Client: The target is large ribosomal subunit protein uL23 from Onion yellows phytoplasma.

Target sequence: MNKYYDLVKAPIITELTNKLIERQNKYTFKVAKTANKVEIKKALESIFQVKVLSVNTRNVLPQFKRKGKFEGYTSGYKKAICKVAPGQKIEILANE

Starting antibody Fv: VH: QVQLQESGPGLVKPSETLSLTCTVSGGSTRVNSASWIRQPPGKGLEWIGYILFEEFTRYNPSLKSRVTISVDTSKKQFSLKLSSVTAADTAVYYCARLDYPGNRLYMVIWGQGTMVTVSS VL: QSALTQPASVSGSPGQSITISCTGTSSDIGRYNSVSWYQQHPGKAPKFMIYDVSRRPSGVSNRFSGSKSGNTASLTISGLQAEDEADYYCSSRTSRRYIAFGGGTKLTVL

Modelled complex:
């Protein structure tokens, strides 16, 4: 249980990820760079008590950003897109 | 048993930043999601905001951008900072564990609260 | 400021049933099944009493029950006892993933 909270870093809420929730029942998370799909599935099922049908991951590379006079690179992270079983949802993250 | 304890200065001067810490003790379950709630003397509960996991936050829009909530998972501590305080910010401040991870989150276990007075 | 509306006070005699209402909108109580109820005795922290509209946490008496219809949630306390005298707050998720509380209801046991 406690190790699962180390894998899930934050939900990702954007206009695009809201559409994934609404249309496909898919939830998007920032996860630990070292996490694999099996660990992410188990973590989300344990944390949210939902059935996860599939997990797709991608690494988001550090990106150069300029904000005012400051320049630098964002930290990279791993993004997980997780399909939840029909009839279930993670209500606090659901758009509706 | 999981217990939460708020701590911080009981007296804060107007225009300064109120800073509180919530320390989680007991139990075997790691807690990295919490809510802050306040209650002015003789009045009702007001939700301040929450943090989910390490980074996802939501704040009561009536407090605007004056609020910052954060977590230090290594210290099992949540923090509340409220900037530019006035007498209206005088209240008992509670932290609460968000510990029902299913489809919905609830304030399952509350700290005892700490009184913060904003006065010259 | 999506506040939920509760009566300021309700009263009942020992052994009776009472109901406390919590009225929101189609954007909170009407939309989400996230209603929770909290009991607060004077000088004490709130206690988690009802969640998911109608479920009771372990250790909460079955005299406490919850429901909702449309935009209104209700807490019903049956077999009223003196120790039930307290303030009661409802809470619900609102739009934009915010949380709202009701204004609170003072229950007096006569």
């Amino acid at each position: 249980m406690n190790k699962y909270y180390d894998l899930v870093k934050a939900p990702i809420i954007t206009e695009l990820t809201n559409k994934l929730i609404e249309r496909q029942n898919k939830y998007t998370f920032k996860v630990a760079k070292t996490a694999n799909k099996v660990e992410i599935k188990k973590a989300l099922e344990s944390i949210f008590q939902v059935k996860v049908l599939s997990v797709n991951t991608r690494n988001v590379l550090p990106q150069f950003k300029r904000k005012g006079k400051f320049e630098g690179y964002t930290s990279g992270y791993k993004k997980a897109i997780c399909k939840v079983a029909p009839g279930q949802k993670i209500e606090i993250l659901a758009n509706e | 048993q999981v217990q939460l304890q708020e701590s911080g200065p009981g007296l804060v001067k107007p225009s300064e930043t109120l800073s509180l810490t919530c320390t989680v003790s007991g139990g075997s379950t790691r807690v990295n999601s919490a809510s802050w709630i306040r209650q002015p003397p003789g009045k009702g509960l007001e939700w301040i905001g929450y943090i989910l996991f390490e980074e996802f936050t939501r704040y009561n829009p009536s407090l605007k951008s004056r609020v910052t909530i954060s977590v230090d998972t290594s210290k099992k501590q949540f923090s509340l900072k409220l900037s530019s305080v006035t007498a209206a910010d005088t209240a008992v401040y509670y932290c609460a564990r968000l510990d029902y991870p299913g489809n919905r989150l609830y304030m399952v276990i509350w700290g005892q609260g700490t009184m913060v007075t904003v006065s010259s | 400021q999506s506040a939920l509306t509760q009566p300021a006070s309700v009263s009942g005699s020992p052994g009776q049933s009472i109901t406390i209402s919590c009225t929101g909108t189609s954007s909170d109580i009407g939309r989400y099944n996230s209603v929770s109820w909290y009991q607060q005795h004077p000088g004490k922290a709130p206690k988690f009493m009802i969640y998911d509209v109608s479920r009771r946490p372990s250790g909460v008496s079955n005299r406490f029950s919850g429901s909702k219809s449309g935009n209104t949630a209700s807490l019903t306390i049956s077999g009223l006892q003196a120790e039930d005298e307290a303030d009661y707050y409802c809470s619900s998720r609102t739009s934009r993933r915010y949380i709202a509380f009701g204004g609170g209801t003072k229950l007096t046991v006569l």

Consultant: Nothing here is measured; the structures and outcomes alike are computed predictions.

Client: Numbering each chain sequentially, with H: for heavy, L: for light and no prefix for the target, tell me if H:E54P compromises binding.

Consultant: It doesn't; it is predicted to strengthen it. In CDR-H2, H:E54 holds target K9 through a salt bridge and a backbone hydrogen bond. Proline only grazes Y5, V8 and K9, but neighboring H:E55 takes over the backbone bond. H:R30 loses its salt bridge to D6, and H:N103 its hydrogen bonds to K89 and E91. Proline's rigid ring may outweigh these losses by setting the loop's shape. This variant becomes the working design.

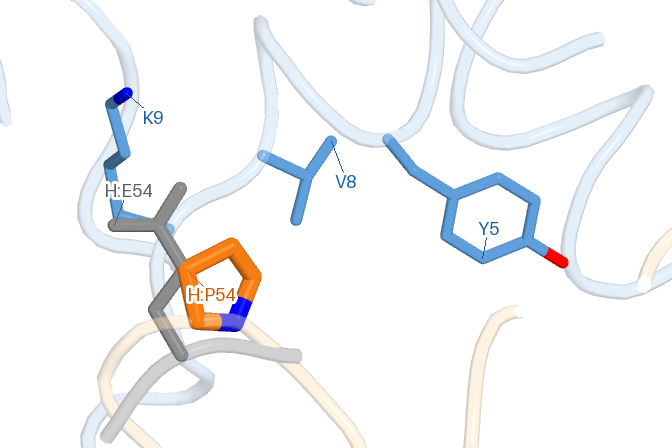
H:E54P beside target Y5, V8 and K9, with the old side chain gray, the new one orange and target residues blue. Throughout, dashed lines are the polar contacts of just the one model drawn; only those that persist from model to model count as bonds in the text.

Client: How would binding shift if the binder took on H:P54E and L:R97F?

Consultant: It would likely weaken sharply. In CDR-L3, L:R97 lies against I13, L93 and E96 and hydrogen-bonds to the backbone of I92 and L93. A phenylalanine side chain cannot make those bonds, and the helpful proline goes too. The variant has no reliable placement on the target, so its contacts cannot apportion the blame.

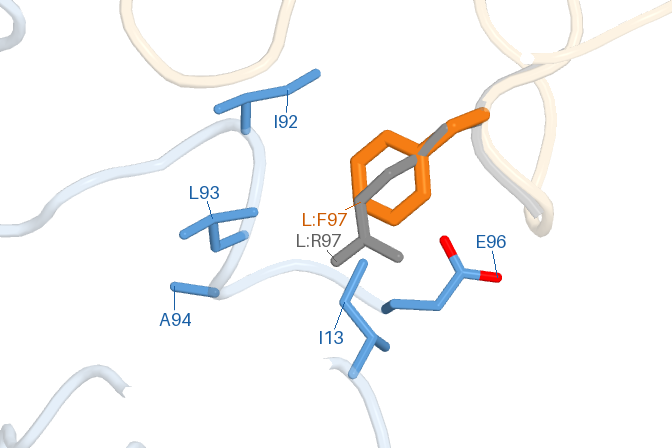
L:R97F overlaid on the earlier design's pose, near target I13, I92, L93 and E96.

Client: Tell me whether H:P54E with H:N103R affects binding.

Consultant: It seems to: predicted binding is much weaker. In CDR-H3, H:N103 rests against I92, whereas arginine reaches V50 and the backbone of Q49. The restored glutamate finds no lasting partner, H:E55 loses K9, and H:N32 leaves Y5. This suggests a shifted binding arrangement, though both swaps may contribute.

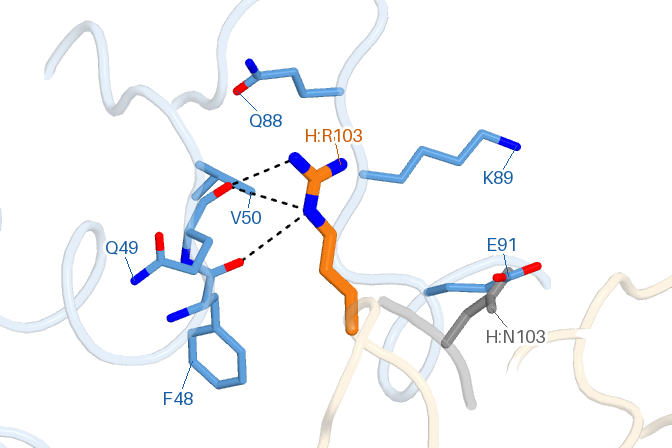
H:N103R near target Q49, V50 and E91, with the old binder overlaid on the new pose.

Client: Describe how the H:Y100L variant binds compared with the working design.

Consultant: It is predicted to bind more tightly. The CDR-H3 tyrosine leans on F48, while leucine just brushes I47 and F48. A smaller hydrophobic side chain may sit more easily beside this target helix, but the contacts alone don't explain the gain. H:Y100L joins the working design.

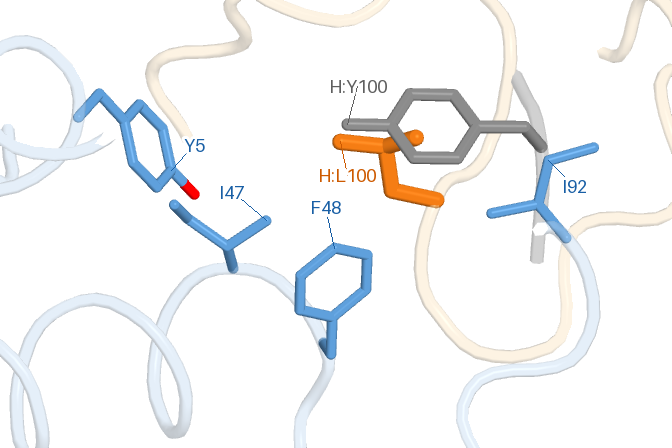
H:Y100L with target Y5, I47, F48 and I92.

Client: Tell me if L:R97K compromises binding.

Consultant: Yes, predicted binding is compromised. Arginine touches I13, I92, L93 and E96 and bonds to the backbone of I92 and L93. Lysine keeps only a contact with I92. Positive charge is apparently not enough: arginine's broad, flat tip can donate hydrogen bonds to neighboring backbone carbonyls together.

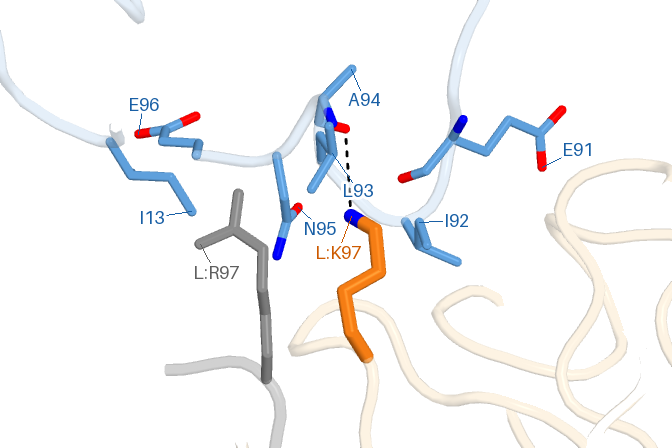
L:R97K with target I13, I92, L93 and E96.

Client: How would binding shift with H:F56L?

Consultant: It would likely weaken a great deal. The CDR-H2 phenylalanine spans A10, P11 and I13, but leucine reaches only P11. L:R97 gains a bond to the backbone of A94, which doesn't compensate. This nonpolar stretch of the target seems to need the breadth of an aromatic ring.

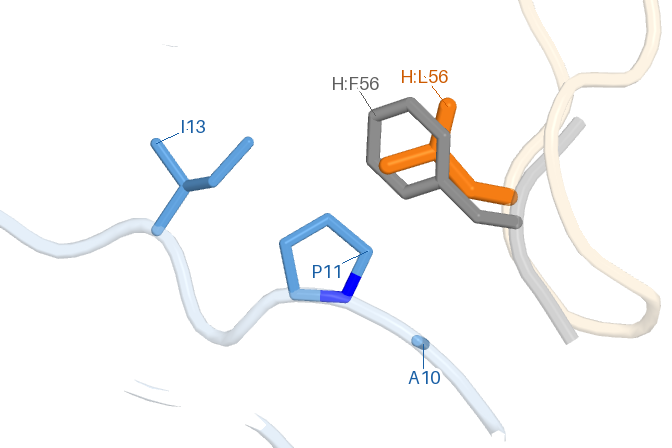
H:F56L with target A10, P11 and I13.

Client: Tell me whether H:P54A affects binding.

Consultant: It seems to: modelled binding falls steeply. Proline lightly touches V8 and K9, while alanine has no consistent contact. Elsewhere, H:F53 loses K9 and H:P101 loses Q49. Since both alanine and glutamate fare worse here, I infer that proline's value lies in restraining the backbone and positioning its neighbors.

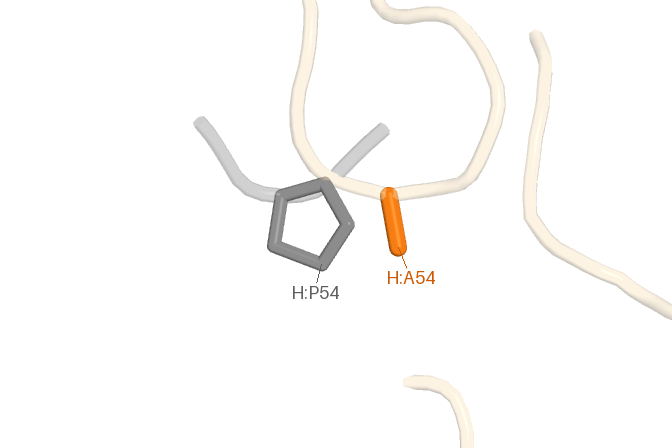
H:P54A, with the old binder overlaid on the new pose.

Client: Describe how the H:F56Y variant compares with the working design.

Consultant: It is expected to bind about as well. Tyrosine covers A10, P11 and I13 just as phenylalanine does, supporting the idea that the ring is what matters. The hydroxyl brings no evident benefit, so H:F56 stays.

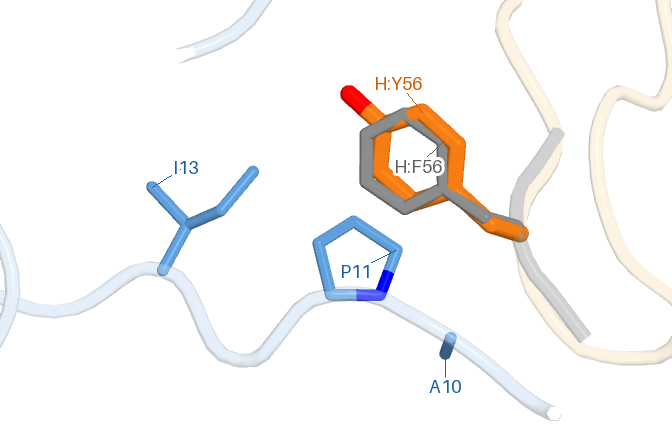
H:F56Y with target A10, P11 and I13.

Client: Tell me if H:G102A compromises binding.

Consultant: No, predicted binding is intact. This CDR-H3 glycine only skims E91, and alanine makes no persistent contact. The position seems to have room for a methyl group but little use for one, and the glycine remains.

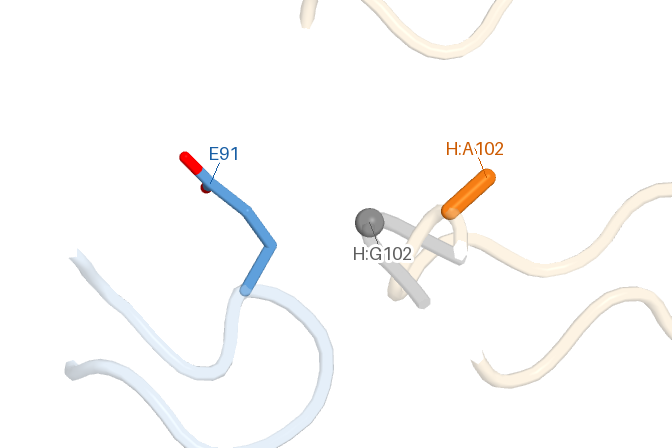
H:G102A near target E91.

Client: How would binding shift if the binder took on L:R97Y?

Consultant: It would likely weaken. Tyrosine still lies against I92 and L93, but loses arginine's bonds to their backbone and its reach to I13 and E96. Lysine loses the same bonds, so neither bulk nor charge alone appears to replace arginine.

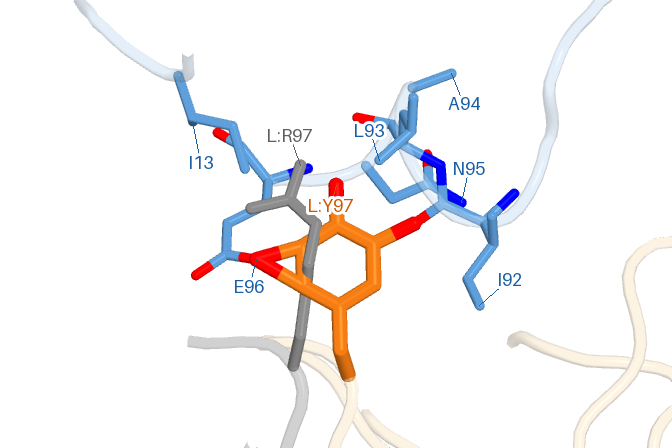
L:R97Y with target I13, I92, L93 and E96.

Client: Tell me whether L:Y32L affects binding.

Consultant: It seems to: computed binding weakens. The CDR-L1 tyrosine only brushes N95, while leucine settles against E96, the target's terminal residue. A purely hydrophobic side chain may suit that charged end poorly, though the contacts give no clear explanation. The tyrosine stays.

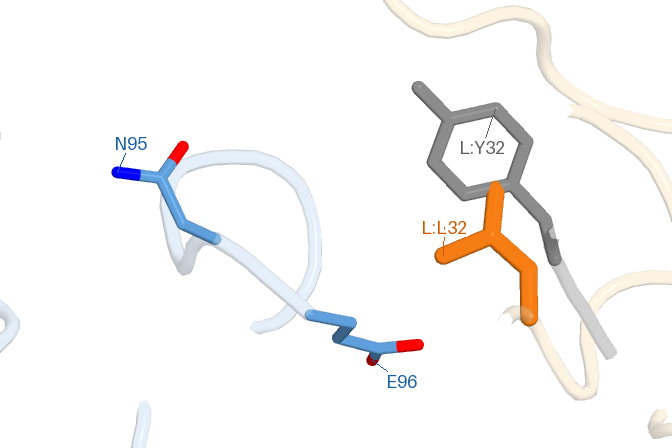
L:Y32L with target N95 and E96.

Client: Describe how a variant with H:F53L and L:S95R binds compared with the working design.

Consultant: It is predicted to bind more tightly. In CDR-H2, leucine keeps phenylalanine's contacts with V8, K9, A10 and I47, giving up P11 and F48. In CDR-L3, serine has no regular partner, while arginine just reaches E96, whose negative charge may suit it. L:R31 and L:Y32 also gain hydrogen bonds to the backbone of E96. Neither swap can be credited separately, and both enter the working design.

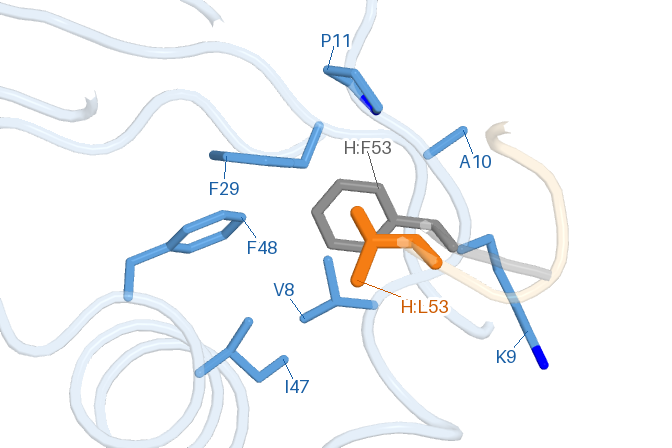
H:F53L with target V8, K9, A10, P11, I47 and F48.

Client: Tell me if H:N32W with H:F56L compromises binding.

Consultant: Yes, predicted binding is badly compromised. In CDR-H1, tryptophan meets Y5 as asparagine does, while H:L56 again keeps only P11, losing A10 and I13. L:Y32 and L:R93 trade their bonds to the target backbone for a hydrogen bond and a salt bridge, respectively, with E96. H:F56L is very damaging alone and could explain this result, leaving the tryptophan's effect unknown.

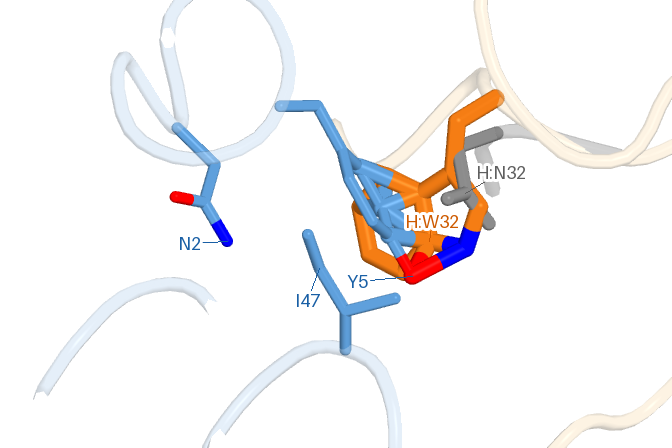
H:N32W with target N2, Y5 and I47.

Client: How would binding shift with H:L53N?

Consultant: It would likely weaken drastically. Leucine nestles among V8, K9, A10 and I47, whereas the asparagine variant has no dependable docking position. Asparagine is similar in size but polar. As phenylalanine and leucine are both accommodated, this patch probably needs a hydrophobic partner.

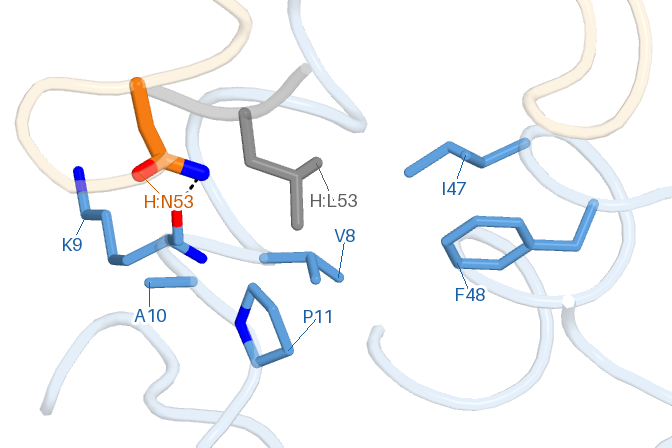
H:L53N with target V8, K9, A10 and I47.

Client: Tell me whether H:L105I affects binding.

Consultant: It doesn't appear to in the predictions. Both side chains rest against I92 from CDR-H3, so this hydrophobic contact seems to tolerate different branching. The working design keeps leucine.

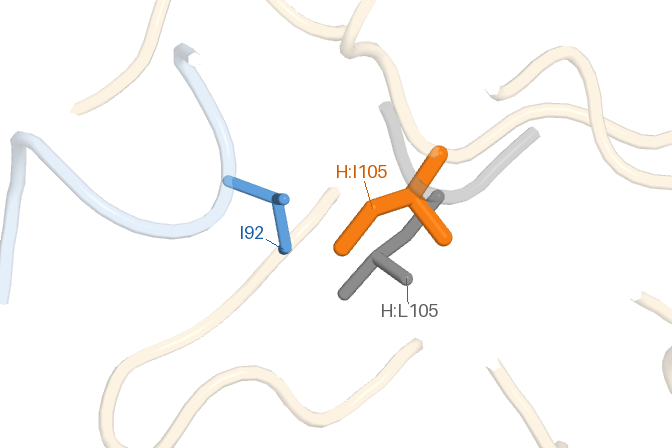
H:L105I beside target I92.

Client: Describe how the H:P101V variant compares with the working design.

Consultant: Its predicted binding is about the same. The CDR-H3 proline sits against Q49, and valine touches it only faintly. Neither close contact nor a rigid ring seems essential here, and the swap is not carried forward.

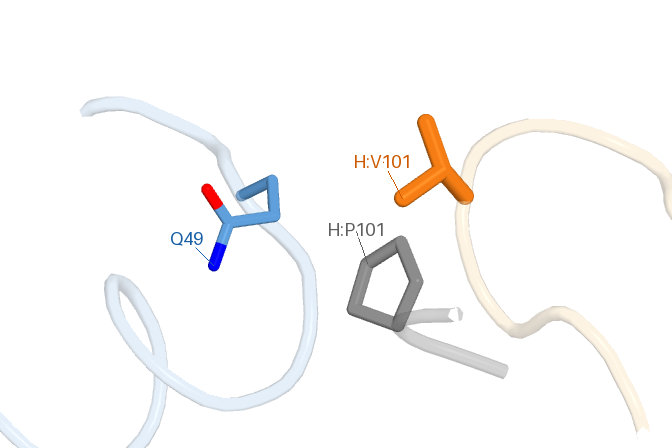
H:P101V near target Q49, with the old binder overlaid on the new pose.

Client: Which design comes out best overall?

Consultant: The one carrying H:F53L, H:E54P, H:Y100L and L:S95R. It is predicted to bind far better than the start, with a confidently modelled interface.

Final sequence: VH: QVQLQESGPGLVKPSETLSLTCTVSGGSTRVNSASWIRQPPGKGLEWIGYILLPEFTRYNPSLKSRVTISVDTSKKQFSLKLSSVTAADTAVYYCARLDLPGNRLYMVIWGQGTMVTVSS VL: QSALTQPASVSGSPGQSITISCTGTSSDIGRYNSVSWYQQHPGKAPKFMIYDVSRRPSGVSNRFSGSKSGNTASLTISGLQAEDEADYYCSSRTRRRYIAFGGGTKLTVL

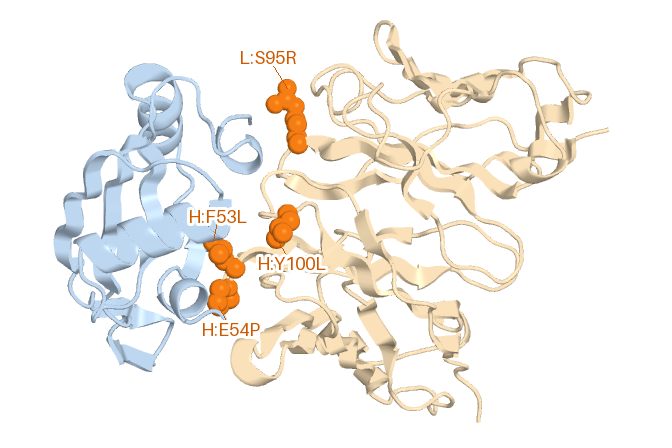
The whole final complex, with the target pale blue, the binder pale orange and side chains that differ from the start as orange spheres.

Client: What does this target want from a binder?

Consultant: The predictions favor two main holds. One is CDR-H2 along target V8 to I13, with a hydrophobic side chain at H:53, proline at H:54, and phenylalanine or tyrosine at H:56. Within that loop, H:E55 bonds to the backbone of K9 and forms a salt bridge with K30.

The other is on the target's tail, E91 to E96. There the predictions favor arginine at L:97, which in the final design bonds to the backbone of I92, L93 and N95 and pairs with E96, and tyrosine over leucine at L:32. Leucine or isoleucine at H:105 meets I92, which also contacts H:L52 and shares a backbone bond with H:N103. Near I47 and F48, leucine is preferred to tyrosine at H:100, while H:101 and H:102 tolerate modest swaps.

The changes to avoid, on these predictions, are a polar residue like asparagine at H:53, losing the proline at H:54 or the aromatic ring at H:56, and replacing L:R97, even with lysine.